# Minibinder edits against a Prevotella RHS repeat-associated protein

The target was an RHS repeat-associated core domain-containing protein from Prevotella.

Target sequence: MKKNQSQVQGKETTLGERPIRIYIYEALNRLIHATGKAKNASYDMAMTFGRMSEPLTKVQKVDSTTTAKSYNFAYKYEDSNHPTAPTQIGHDHYTYDANGNPTLVTNDSANTTREMYWDEDNRLMALSDNAS

Starting binder: SIYLFGDIYNMTEKEVEKKAEKIWETMGIIMSKEDFVEKVKQVAALKNSKNIAKSRELAIEISQQQ

A model of the two together, with the target as the first chain:
């Protein structure tokens, strides 16, 4: 990630219809704002953080796209054994294995489930979605 | 459905991009396509215990639903 810039960090482009992306970092080099604009779509994302640099809020507003979504997430950290691993993000509730890897996410609004599988090196191996 | 993810650690960057785009389209990932693809590339490029934090971040972000 780019560092040490006050308001505008850089520009990410692709061939053809070029998107414009702007990243804003605060004094501890944490990303607090990201804006992207393309021909038919734009988004704005903002984050806040706690004392351990753990996310506390993440808000994304999307205009005119079918594939990226708007959201407003509040993060909760209820596991004192893993104080920077969120147990809830918005409607999503997380369960972790003994190594601290997330293994199950349950959405309490849609009543859906995703499972994550990890190898012996704690690298993400597989994802499963559906179906409680 | 189940998506195998572990083979990204042995792919070229272009192969990772293509796989990430397919996952993004299929699983209804709520982050932007560009952000998701970049995150997967970052995870694939890390080759030791330092991958753990980024891989965990990716798993959480993939799983977020609204």
């Amino acid at each position: 990630m780019k560092k040490n810039q006050s308001q505008v960090q850089g520009k990410e482009t692709t061939l053809g219809e070029r998107p414009i992306r702007i990243y804003i970092y605060e004094a501890l080099n944490r990303l607090i704002h990201a804006t992207g604009k393309a021909k038919n779509a734009s988004y704005d994302m903002a984050m806040t953080f706690g004392r351990m640099s753990e996310p506390l809020t993440k808000v994304q507003k999307v205009d005119s796209t079918t594939t990226a979504k708007s959201y407003n997430f509040a993060y909760k950290y209820e596991d004192s054994n893993h104080p920077t691993a969120p147990t809830q993000i918005g409607h999503d509730h997380y369960t972790y294995d003994a190594n601290g890897n997330p293994t199950l996410v349950t959405n309490d609004s849609a009543n859906t489930t995703r499972e994550m599988y990890w190898d012996e090196d704690n690298r993400l191996m597989a994802l499963s979605d559906n179906a409680s | 459905s189940i998506y195998l993810f572990g083979d990204i650690y042995n792919m070229t960057e272009k192969e990772v991009e293509k796989k990430a785009e397919k996952i993004w389209e299929t699983m209804g990932i709520i982050m932007s396509k560009e952000d998701f693809v970049e995150k997967v590339k970052q995870v694939a490029a890390l080759k030791n215990s330092k991958n753990i934090a980024k891989s965990r971040e990716l798993a959480i972000e993939i799983s977020q639903q609204q």

All structures and effects on binding were computational predictions, not measurements.

## Phe5→Ile and Arg56→His

This mutant was a far poorer predicted binder than the starting design, which served as the initial baseline. Binder Phe5 had rested against target residues Leu124 to Leu127, while Arg56, in helix 3, had hydrogen-bonded to the target's Asn99 backbone and Asn101. The mutant could not be placed reliably, and the effects of the two edits could not be separated.

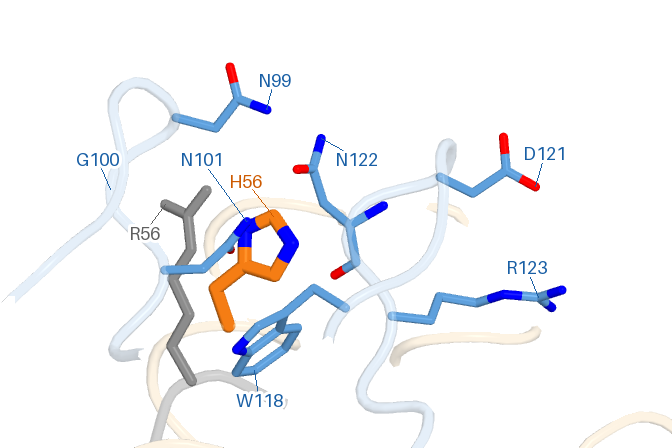
Arg56→His overlaid on the baseline pose, with the old side chain gray, the new one orange, and target residues including Asn99 and Asn101 blue. Dashes in these pictures mark polar contacts in a single prediction; only those that persist from model to model count as bonds in the text.

## Arg56→Asn and Gln64→Phe

Together, these edits gave a much poorer predicted binder. Asparagine lacks the charge and reach of arginine, which had extended along target loop residues Asn99 to Pro102. Binder Gln64 had touched target Phe73, but without a dependable pose there was no evidence that phenylalanine formed an aromatic contact there.

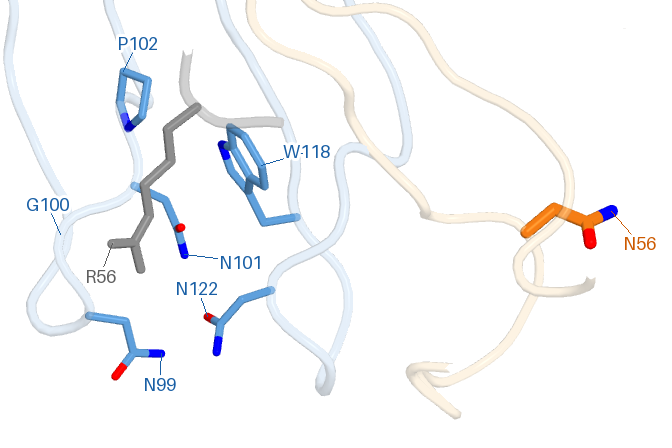
Arg56→Asn overlaid on the baseline pose, near target Asn99, Asn101 and Pro102.

## Glu34→Val and Gln64→Val

The double valine mutant was also a far poorer predicted binder. It removed the helix 2 carboxylate that had formed a salt bridge with target Arg21 and shortened the loop side chain beside target Phe73. Either loss could have mattered, and the binding mode became uncertain.

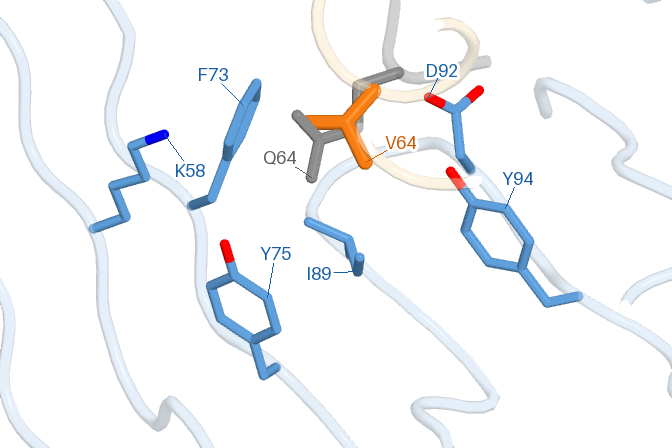
Gln64→Val beside target Phe73, Ile89 and Asp92.

## Arg56→Lys

Lysine at position 56 made a poorer predicted binder. It kept the hydrogen bond to the target's Asn99 backbone and still lay against Gly100 and Asn101, but lost the Asn101 hydrogen bond and the Pro102 contact. Positive charge alone thus seemed insufficient: this loop apparently suited arginine's flat guanidinium group, which can donate hydrogen bonds over a wider span.

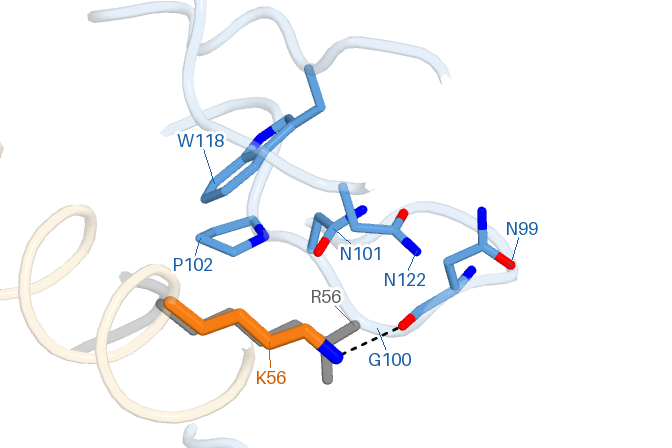
Arg56→Lys with target Asn99, Gly100, Asn101 and Pro102.

## Ile52→Ala

The Ala52 mutant was a better predicted binder and became the baseline. Both side chains at this helix 3 position touched target Asn122, while elsewhere binder Phe5 lost its contact with target Leu127. A small residue may have fitted more easily beside the polar loop, but the contacts did not explain the gain.

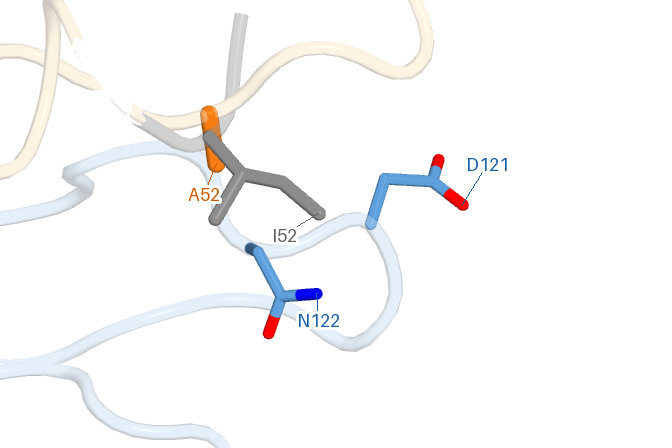
Ile52→Ala next to target Asp121 and Asn122.

## Trp24→Thr

Replacing Trp24 with threonine produced a far poorer predicted binder. The helix 1 tryptophan had leaned on target Thr67, whereas threonine made no consistent target contact and the binder adopted a different pose. The large indole ring may have helped to set the binder's orientation or support its fold.

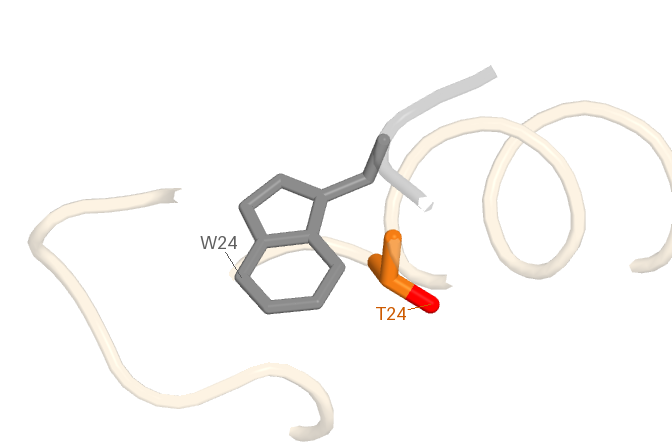
Trp24→Thr, with the earlier binder overlaid on the mutant's pose.

## Phe5→Val and Tyr9→Val

With valine at both loop positions, the design was a much poorer predicted binder. Phe5 had covered target Leu124, Met125 and Ala126, and Tyr9 had touched target Arg123 while hydrogen-bonding to the Leu124 backbone. No reliable pose remained, plausibly because valine offers neither a broad ring surface nor a hydroxyl.

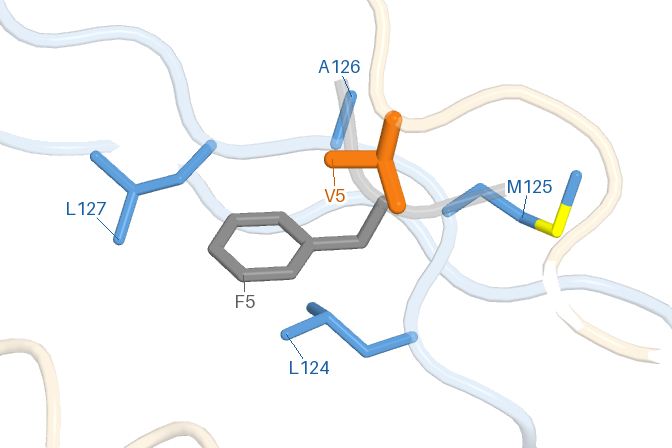
Phe5→Val overlaid on the baseline pose, along target Leu124 to Leu127.

## Ala59→Leu

This single edit yielded a far poorer predicted binder. The alanine methyl group on helix 3 had nestled against target Trp118 and Leu124, and the mutant had no well-defined placement. Although the patch was hydrophobic, it probably lacked room for leucine.

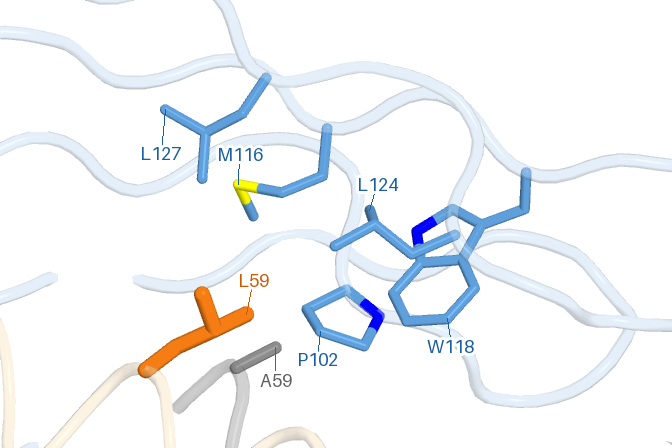
Ala59→Leu among target Met116, Trp118 and Leu124.

## Ile29→Val and Glu57→Trp

A better predicted binder resulted, and both edits entered the baseline. Neither original residue had made a consistent target contact. Trp57 now reached from helix 3 to target Pro55, Tyr75 and Pro86, whose rings suit an indole, while loop residue Val29 only grazed target Arg114. Tryptophan seemed the likelier contributor but was not tested alone.

Elsewhere, binder Phe5 regained target Leu127, Tyr9 gained packing against target Leu124, and the Gly28 backbone bonded to target Arg114. Binder Ile30 and Ile60 lost backbone hydrogen bonds, and Glu61 lost a salt bridge to target Lys58.

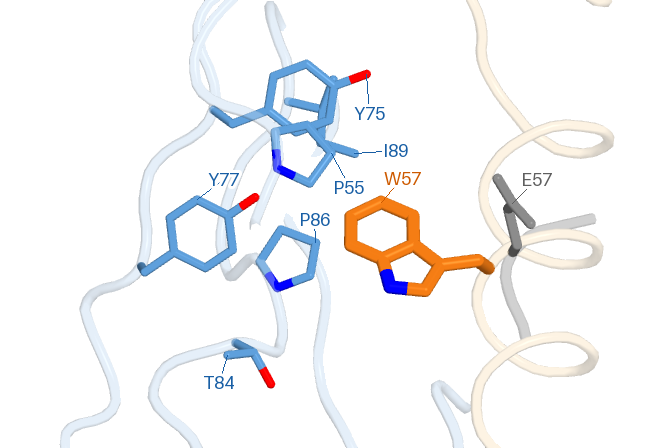
Glu57→Trp with target Pro55, Tyr75 and Pro86.

## Ser1→Tyr and Tyr3→Met

These strand edits made the design a poorer predicted binder. Backbone pairing with target Asp129 and Leu127 persisted, and Met3 still lay against Leu127. The hydrogen bond from Tyr3 to target Asp129 disappeared, which offered a possible explanation, although a cost from the bulkier Tyr1 could not be excluded.

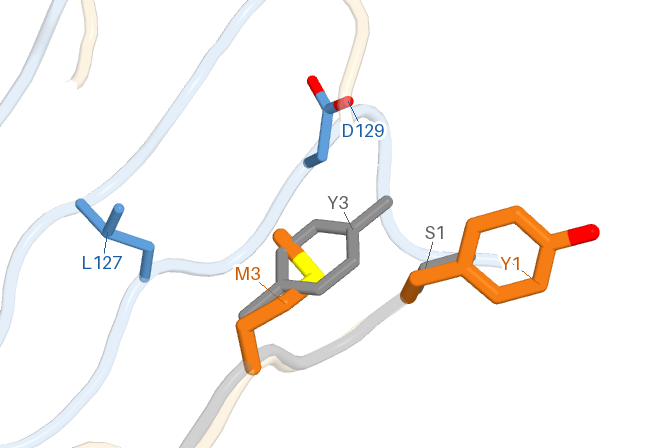
Ser1→Tyr and Tyr3→Met beside target Leu127 and Asp129.

## Asn48→Asp and Gln64→Lys

Predicted binding was essentially unchanged, so neither loop edit was kept. Gln64 had only brushed the target in this baseline, whereas Lys64 met target Phe73 and Ile89, bonded to the Ile89 backbone and formed a salt bridge with Asp92. Position 48 lost a marginal contact with target Asp121, and binder Gln65 no longer touched target Asn107. The added contacts brought no evident net benefit.

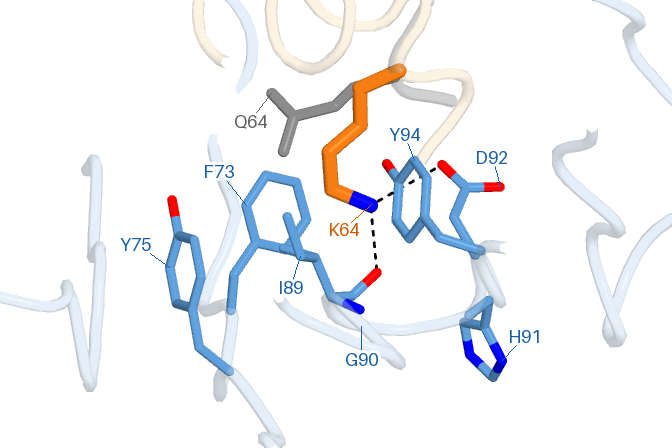
Gln64→Lys near target Phe73, Ile89 and Asp92.

## Tyr3→Lys and Tyr9→Arg

Exchanging both tyrosines for basic residues gave a far poorer predicted binder. Tyr3 had engaged target Leu127 and Asp129, and Tyr9 had covered target Arg123 and Leu124. The mutant lacked a trustworthy pose. Flexible, charged chains probably matched the leucines poorly, and Arg9 may also have been repelled by target Arg123.

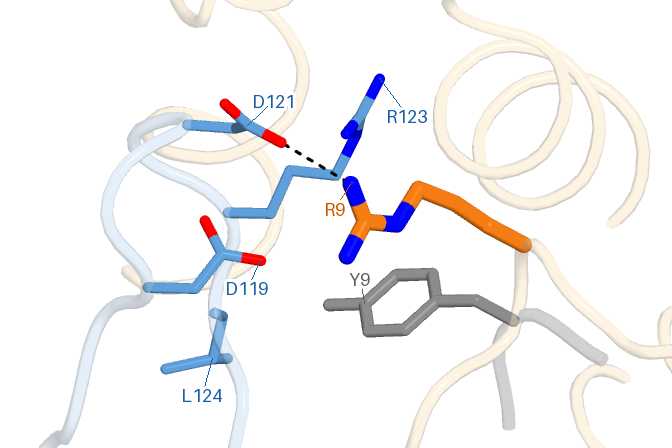
Tyr9→Arg with target Asp121, Arg123 and Leu124.

## Val43→Leu

Leucine at position 43 made a better predicted binder and was carried forward. Valine on helix 2 had made no steady contact with the target, but the longer leucine reached Leu124. It likely extended the hydrophobic enclosure that binder Phe5, Tyr9 and Ala59 already formed around this target residue.

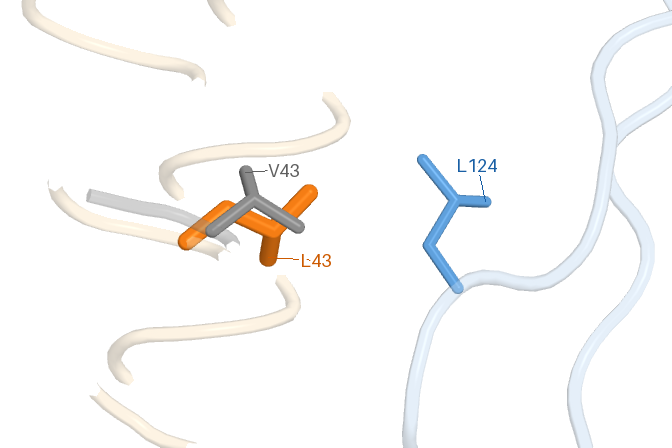
Val43→Leu beside target Leu124.

## Ser32→Thr

This mutant was a comparable predicted binder, and the baseline retained serine. Either loop residue rested on target Ala68, and threonine's extra methyl group found no new partner.

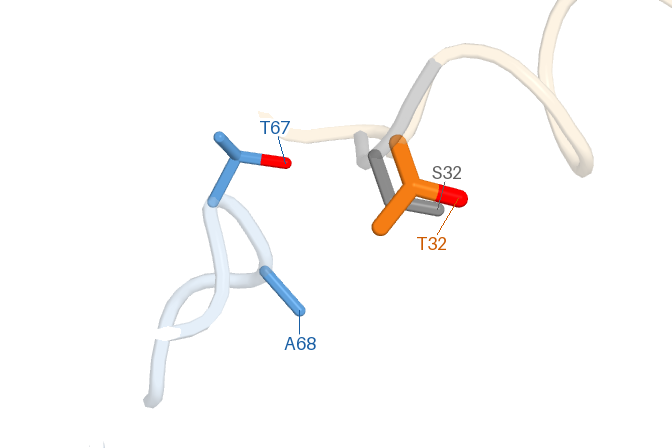
Ser32→Thr next to target Thr67 and Ala68.

## Gln65→Met

Methionine left predicted binding about the same and was not adopted. Near the binder's C terminus, it exchanged glutamine's hydrogen bond to target Thr112 for packing against Thr112 and Val105, while preserving contacts with Asp92, Asn107 and Arg114. The binder's Ile60 backbone also regained a bond to target Tyr94. These gains and the lost bond may have roughly balanced.

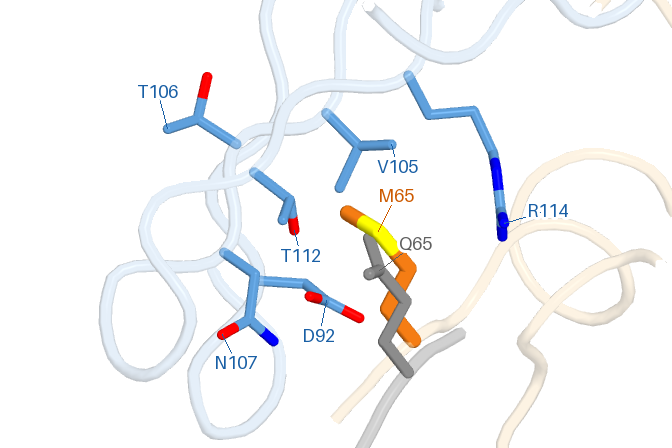
Gln65→Met among target Val105, Asn107, Thr112 and Arg114.

## Gln64→Arg and Gln66→Tyr

This C-terminal pair produced a poorer predicted binder. Much like lysine earlier, Arg64 formed a salt bridge with target Asp92 and bonded to the Ile89 backbone. Position 66, however, lost its backbone hydrogen bond to target Asn107, and tyrosine made only glancing contacts. That loss may have outweighed the new interactions, but neither edit was isolated.

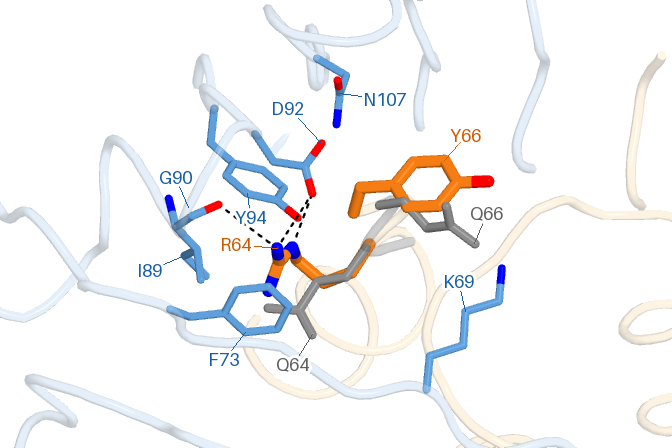
Gln64→Arg and Gln66→Tyr with target Phe73, Ile89, Asp92 and Asn107.

## Ile2→Tyr

The Tyr2 mutant was neither a better nor a poorer predicted binder, and the baseline stood. Isoleucine in the binder's strand had skimmed target Leu127 and Ser128, whereas tyrosine settled against Ala126 without apparent advantage.

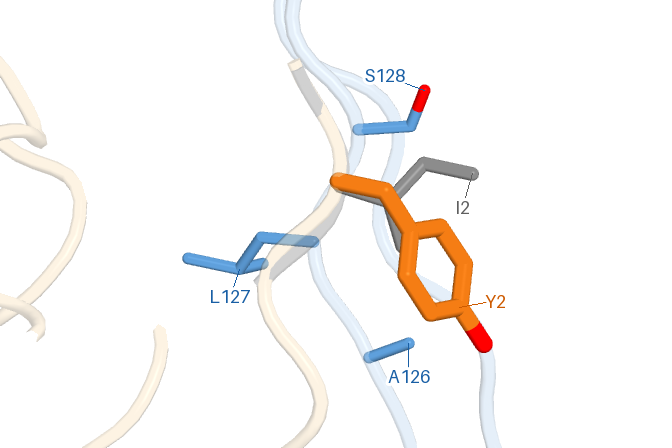
Ile2→Tyr along target Ala126, Leu127 and Ser128.

## Met27→Asp

Aspartate at this loop position gave a poorer predicted binder. Methionine had lain against target Arg114 and Leu127. Aspartate formed a salt bridge with Arg114 but gave up that packing and sat near the like charge of target Asp129. Hydrogen bonds were also lost from binder Gly28 to target Arg114 and from binder Gln65 to target Asp92 and Thr112. The ion pair apparently could not repay these costs.

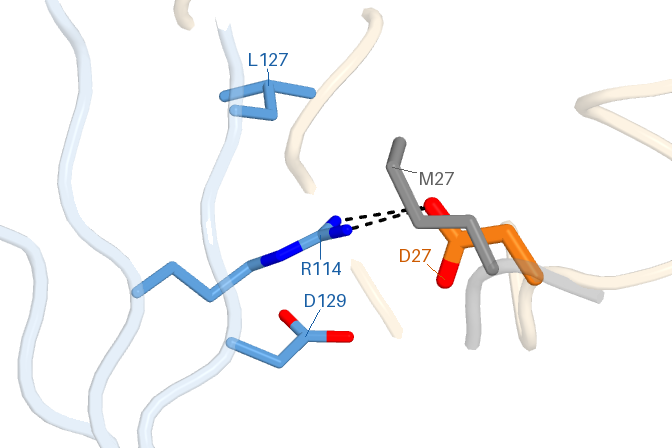
Met27→Asp near target Arg114, Leu127 and Asp129.

## Ile2→Leu

Leucine gave a similar predicted binder and was not retained. It replaced isoleucine's faint contacts with packing against target Ser128. Together with the tyrosine mutant, this suggested that position 2 tolerated varied bulky side chains.

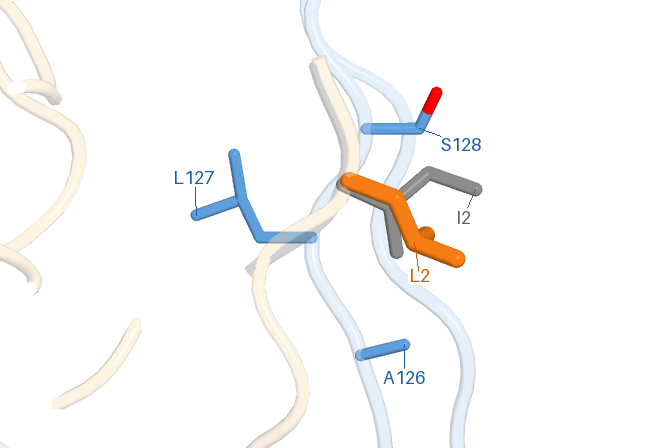
Ile2→Leu along target Ala126, Leu127 and Ser128.

## Ile29→Val, Val43→Leu, Ile52→Ala and Glu57→Trp combined

The best design carried these four edits and was a far better predicted binder than the start, with a confidently modelled interface.

Final binder: SIYLFGDIYNMTEKEVEKKAEKIWETMGVIMSKEDFVEKVKQLAALKNSKNAAKSRWLAIEISQQQ

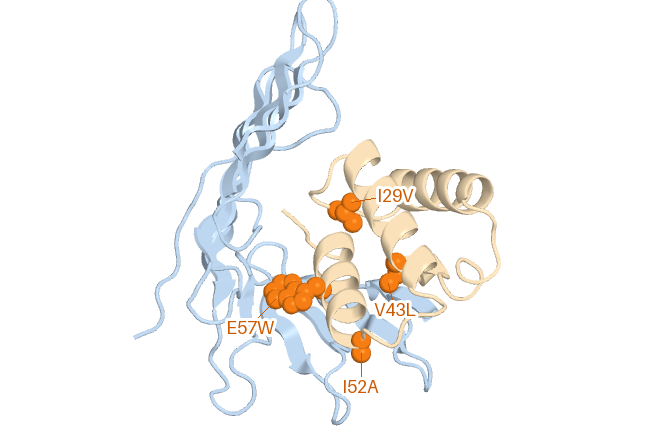
The final complex, with the target pale blue, the binder pale orange and side chains that differ from the start as orange spheres.

The predictions favored a binder whose N-terminal backbone paired with the target strand from Met125 to Asp129, supported by aromatic residues at binder positions 3, 5 and 9, although these were edited only in pairs. Around target Leu124, they preferred leucine's reach at binder position 43 and alanine's small size at 59. Helix 3 did best with Ala52 beside target Asn122, Arg56 along the target's Asn99 to Pro102 loop, and Trp57 (introduced with Val29) against target Pro55, Tyr75 and Pro86. Bulky Trp24 and nonpolar Met27 were also preferred in the binder, while its Ile30 and Ile60 supplied hydrophobic contacts but were never varied.

The predictions disfavored replacing binder Arg56, even with lysine, enlarging Ala59 to leucine, shrinking Trp24, removing the N-terminal aromatic rings or placing an acid near target Asp129. Binder positions 2, 32 and 65 tolerated the edits tried, and a new salt bridge did not by itself signal a better predicted binder.